Minibinder design against a Hamadaea helix-turn-helix transcriptional regulator

This site on a helix-turn-helix transcriptional regulator from Hamadaea poses a mixed chemical problem: a binder must cover nonpolar helical surfaces while accommodating the polar backbone and charged side chains among them.

Target sequence: MAHDDCYGFVSDCRIRAVTELLSHTWDPVVLIALRPGPQRRSTLITAIGDISDKALTESLRRLTDRGLVTRTSESTARNVEYRLTPVGASLVQGPLATIGQWAMDHGDELLEPAAA

Starting binder sequence: SEEPRELRALLRFTKAFNALLNGPELSPRQKRILKSLFVRFAMSAGGLDEETAERAFEEIVRRAQS

All structures here are computed, and outcomes reflect predicted interface scores, not measured affinities. Each design applies swaps to the baseline, the best binder so far, initially this 66-residue starting sequence.

Design 1. Arg12Phe with Gly47Phe is far inferior by the score and yields no reliable pose. In the baseline, helix 1 Arg12 touches target Leu111, and the backbone of loop Gly47 hydrogen-bonds to target Arg14. A bulky ring might distort that loop, but neither swap is isolated.

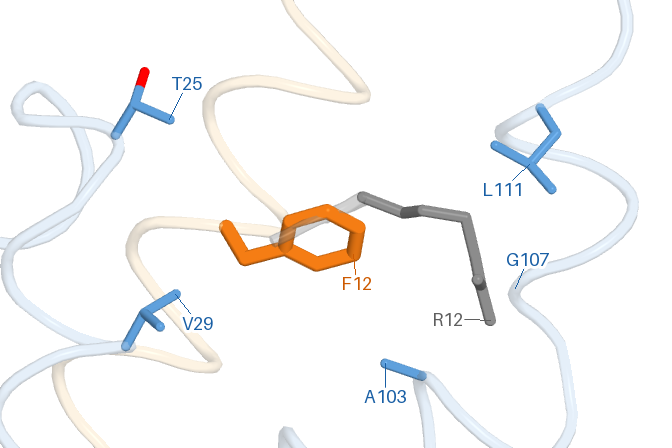
Arg12Phe, overlaid on the earlier pose near target Gly107 and Leu111, with the old side chain gray, the new one orange and target residues blue. Only one of the repeated predictions is pictured each time, with dashes for its possible hydrogen bonds; the text counts only contacts that most of the models share.

Design 2. Ile33Val with Ser44Ala leaves predicted affinity about level, so the baseline stays. In helix 2, Val33 keeps target Glu109 and Leu110 and adds Trp102, while Ala44 still meets target Pro95. Both positions appear to tolerate smaller side chains.

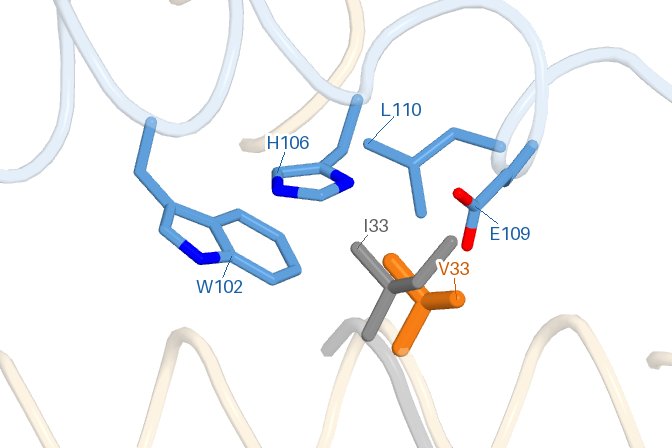
Ile33Val beside target Trp102, Glu109 and Leu110.

Design 3. Arg12Tyr with Asn18Arg is strongly disfavored by the calculation, and no dependable pose emerges. Baseline Asn18, in helix 1, hydrogen-bonds to target Thr25 and the backbone of Leu22 and Ser23. Arginine may be too long for this arrangement, although Tyr12 could also be responsible.

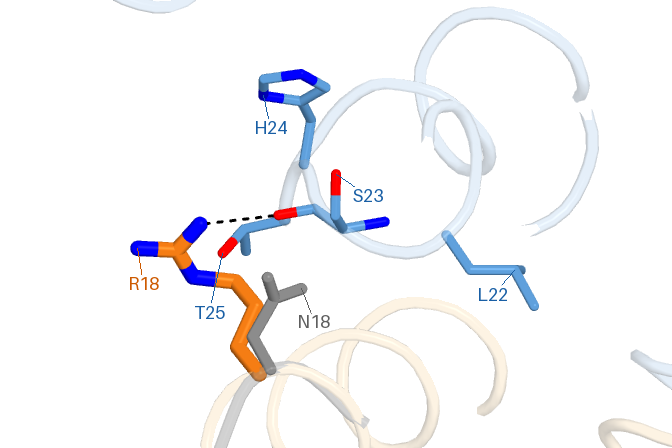
Asn18Arg beside target Leu22, Ser23, His24 and Thr25.

Design 4. Leu10Val with Arg12Leu is essentially neutral by the score and is not adopted. In helix 1, the shorter Val10 loses target Ile99 but retains Pro28, Val29 and Ile32. Leu12 contacts target Leu111 as arginine did, suggesting that this contact needs no charge.

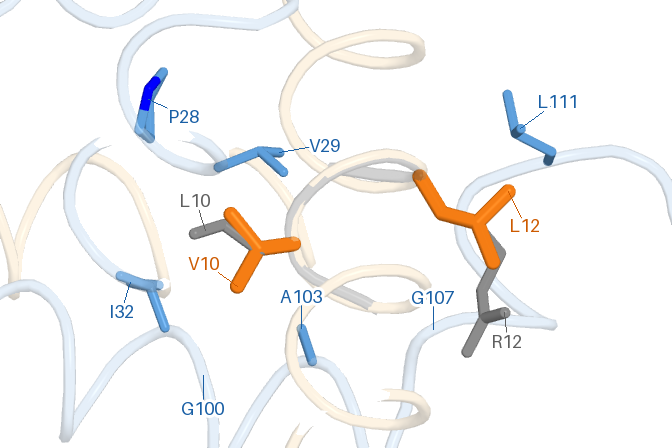
Leu10Val and Arg12Leu near target Pro28, Val29, Ile32 and Leu111.

Design 5. Glu3Gln with Glu25Arg makes little predicted difference, and the baseline stands. Glu3 only grazes the target, whereas Gln3 hydrogen-bonds to the backbone of target Ile32. Binder loop position 25 has no persistent contact either way, and binder Phe38 loses target Val18.

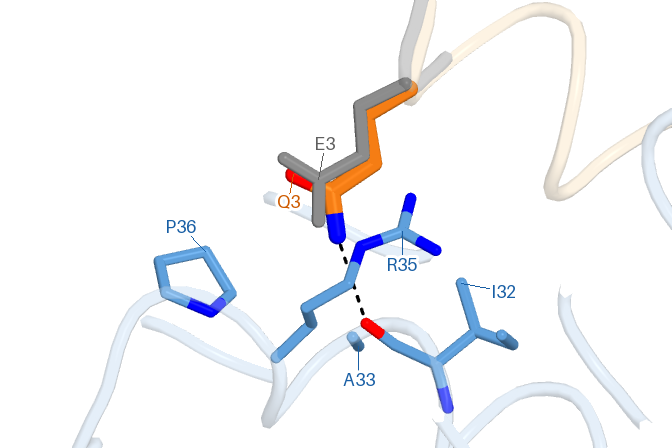
Glu3Gln near target Ile32, Ala33, Arg35 and Pro36.

Design 6. Asn18Leu with Ile33Met is predicted to destabilize the complex greatly, leaving the pose uncertain. Leucine cannot make the side-chain hydrogen bonds of Asn18, a plausible cause. Met33, replacing the isoleucine against target Glu109 and Leu110, may contribute too.

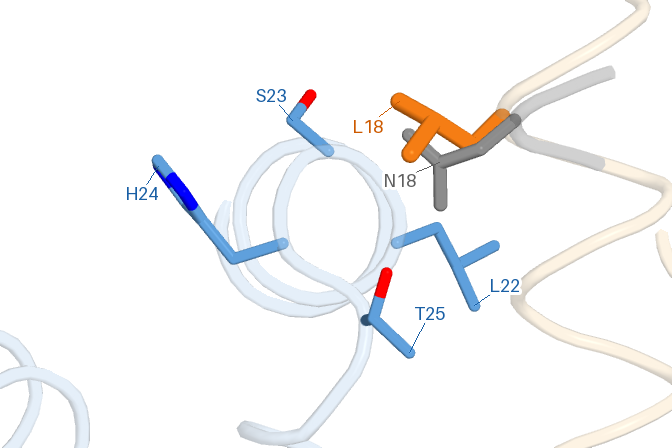
Asn18Leu beside target Leu22, Ser23 and Thr25.

Design 7. With Glu6Val and Arg29Phe, predicted affinity is lower. In helix 1, Val6 keeps target Gly100 and Met104 but forfeits the salt bridge to target Arg35, which binder Glu3 takes over. In helix 2, Phe29 rests against target Glu109, which arginine only brushed. Binder Asn18 also loses its bond to target Leu22. Nonpolar groups may suit these charged neighbors poorly.

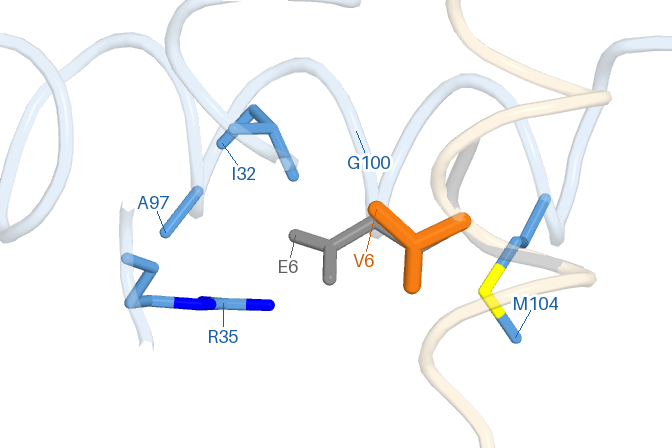
Glu6Val near target Arg35, Gly100 and Met104.

Design 8. Thr14Ala with Glu25Arg is predicted to diminish binding sharply. In helix 1, Ala14 still touches target Thr25 but loses threonine's hydrogen bond to that residue's backbone, along with contact to target Pro28. Binder Asn18 and Phe38 also lose interactions with target Leu22, and Asn18 its packing against Ser23. Since Glu25Arg appeared in the neutral design 5, Thr14Ala is the likelier cause.

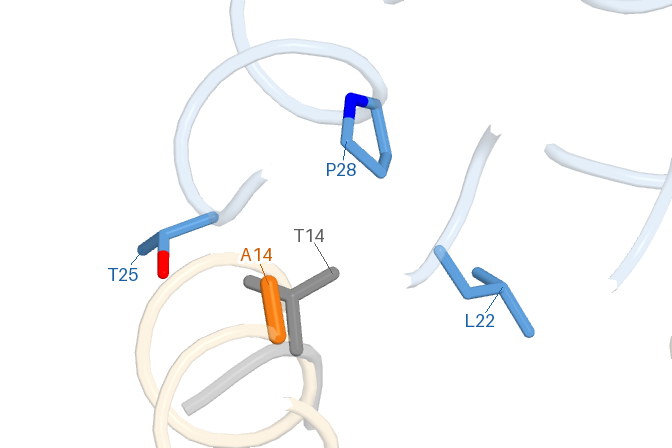
Thr14Ala beside target Leu22, Thr25 and Pro28.

Design 9. Pro24Glu with Gln30Ser is far superior by the score and becomes the baseline. Binder loop position 24 has no lasting contact before or after. In helix 2, Ser30 keeps glutamine's packing and backbone hydrogen bond with target Leu110 but drops the bond to Glu112. Binder Asn18 loses its bond to target Ser23. These changes do not explain the gain.

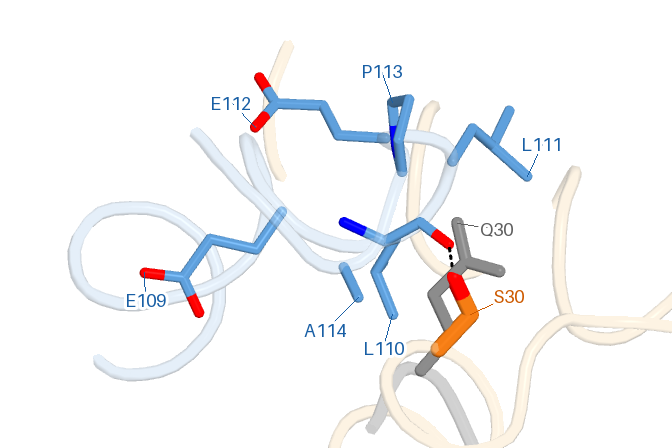
Gln30Ser near target Glu109, Leu110, Leu111 and Glu112.

Design 10. Predicted affinity is much lower with Arg12Ile and Phe41Val. Arg12, which in the new baseline forms a salt bridge with target Asp108, gives way to an isoleucine touching target Leu110 and Leu111. In helix 2, Val41 retains target Pro95 and Ile99 but abandons Val18, Leu21, Leu22, Leu91 and Leu96, probably underfilling this hydrophobic pocket. Binder Phe38 loses target Leu22, and binder Gly47 its bond to target Arg14.

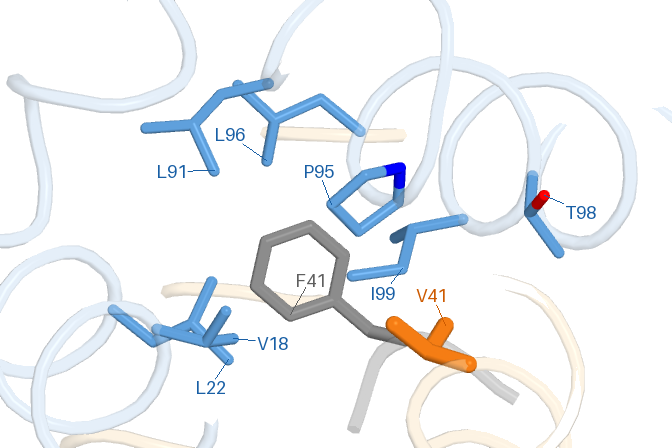
Phe41Val among target Val18, Leu22, Leu91, Pro95, Leu96 and Ile99.

Design 11. The calculation disfavors Glu3Asn with Phe17Leu. Position 3 remains peripheral, while Leu17, in helix 1, keeps target Leu22 but loses Thr19. Binder Asn18 regains its bond to target Ser23 and binder Leu34 picks up target Leu110, without offsetting the decline. Losing the broad aromatic face may matter.

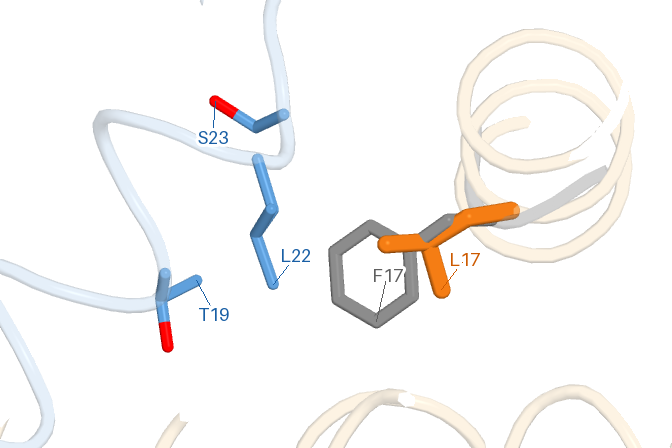
Phe17Leu beside target Thr19, Leu22 and Ser23.

Design 12. Glu6Tyr with Leu11Asp scores far below the baseline and gives no trustworthy pose. Tyrosine removes the charge that pairs with target Arg35. Aspartate puts a charge where helix 1 Leu11 covered nonpolar target Trp26 and Val29. Either could be costly.

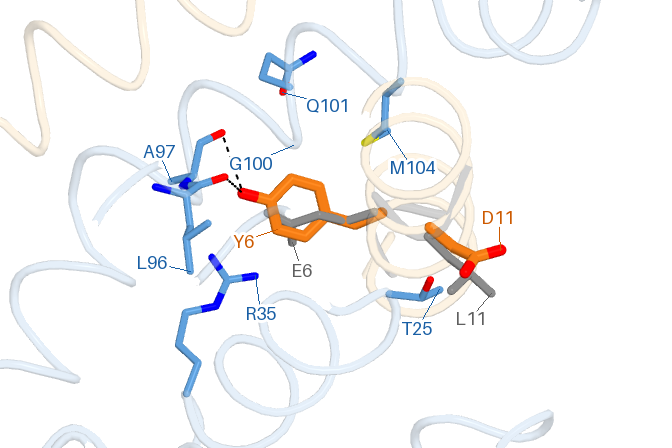
Glu6Tyr and Leu11Asp near target Thr25, Arg35, Gly100 and Met104.

Design 13. Glu3Val with Phe13Tyr is predicted to diminish binding. Val3 makes no stable contact, and Tyr13, in helix 1, touches target Leu22 and Ile99 as phenylalanine did. Binder Asn18 gains a bond to target Ser23, and binder Ile60 reaches target Thr19. The contacts offer no clear explanation, though a hydroxyl may be unwelcome in these nonpolar surroundings.

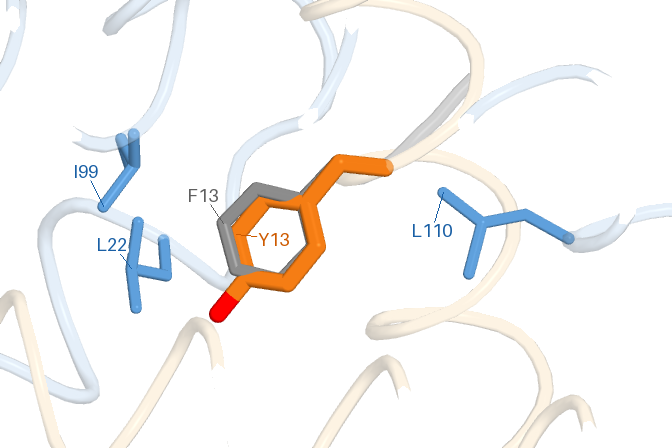
Phe13Tyr beside target Leu22, Ile99 and Leu110.

Design 14. Leu34Phe with Ser44Asn, both in helix 2, is markedly inferior by the score. Position 34 trades a glancing contact with target Leu110 for one with Leu111, and Asn44 still meets target Pro95. Binder Leu10 loses target Ile99, but the neutral design 4 lost that too, so the drop remains unexplained.

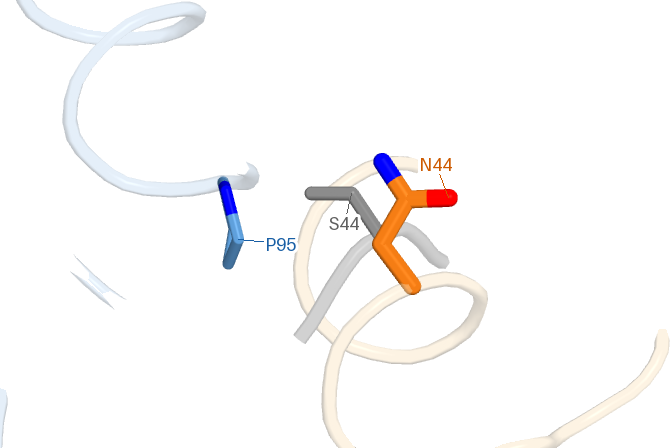
Ser44Asn beside target Pro95.

Design 15. Arg12Gln with Leu48His is predicted to destabilize the complex. Gln12 loses the salt bridge to target Asp108 and only skims Leu111. Loop His48 retains target Ile15, hydrogen-bonds to its backbone and adds target Arg14. However, binder Gly47 loses its bond to Arg14 and binder Leu10 loses target Ile99. The losses may outweigh the additions.

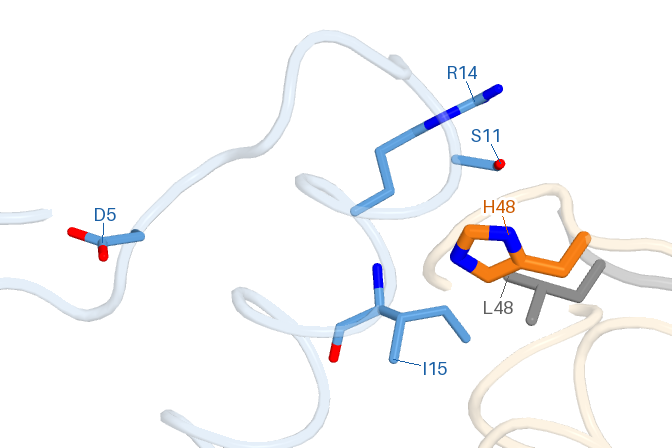
Leu48His near target Arg14 and Ile15.

Design 16. Phe17Tyr with Ala56Val is predicted to boost binding and becomes the baseline. Tyr17 keeps target Leu22 but loses Thr19, which binder Phe38 now contacts; binder Leu37 gains target Ala103. In helix 3, Val56 meets target Ile15 as alanine did, perhaps covering it more fully. Since Leu17 also lost Thr19, that loss alone cannot explain design 11. Neither swap here can be credited separately.

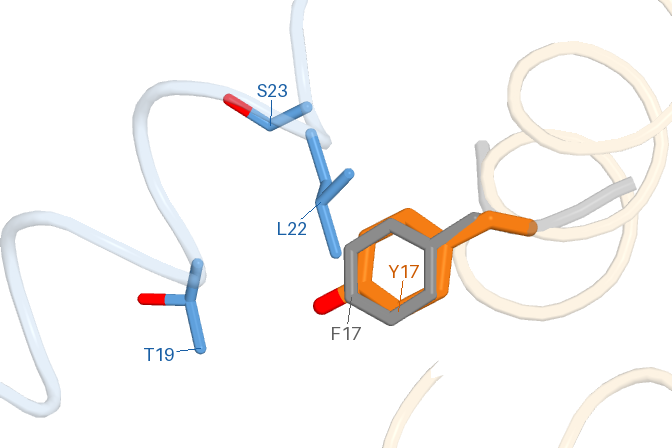
Phe17Tyr beside target Thr19, Leu22 and Ser23.

Design 17. Phe13Glu with Thr14Ser is heavily disfavored by the calculation, with no credible pose. Glutamate introduces charge where Phe13 lay against target Leu22 and Ile99. Serine keeps a hydroxyl but lacks threonine's methyl group, which may support packing with target Thr25 and Pro28. The baseline is unchanged.

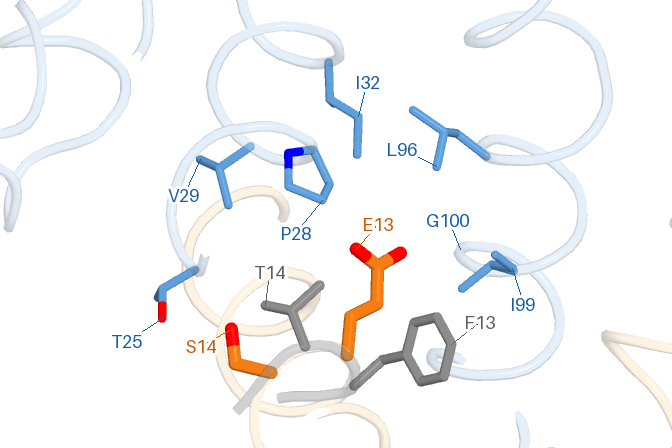
Phe13Glu and Thr14Ser near target Thr25, Pro28, Leu96 and Ile99.

The best binder is design 16, which carries Phe17Tyr, Pro24Glu, Gln30Ser and Ala56Val. It is far superior to the start by the score, with a confidently predicted interface.

Final binder sequence: SEEPRELRALLRFTKAYNALLNGEELSPRSKRILKSLFVRFAMSAGGLDEETAERVFEEIVRRAQS

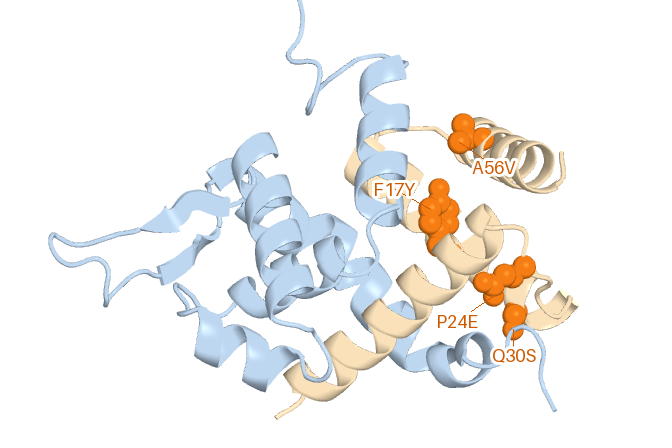
The final complex, with the target pale blue, the binder pale orange and side chains that differ from the start as orange spheres.

For this target, the predictions favor a hydrophobic core, although paired swaps make position-level advice an inference. Binder Phe41 fills the pocket between target Leu22 and Pro95, Phe13 covers target Leu22 and Ile99, and aliphatic residues at binder positions 7, 10 and 11 surround target Val29. An aromatic residue at binder position 17 suits target Leu22, while binder Leu48 and Val56 cover target Ile15.

The favored polar anchors are binder Thr14 and Asn18, bonded to the backbone of target Thr25 and Leu22 respectively, and binder Glu6, paired with target Arg35. Binder Glu24 and Ser30 are favored together for unclear reasons, and smaller residues are tolerated at positions 10, 33 and 44. The predictions argue against shrinking binder position 41, placing charge at 11 or 13, or replacing the polar anchors.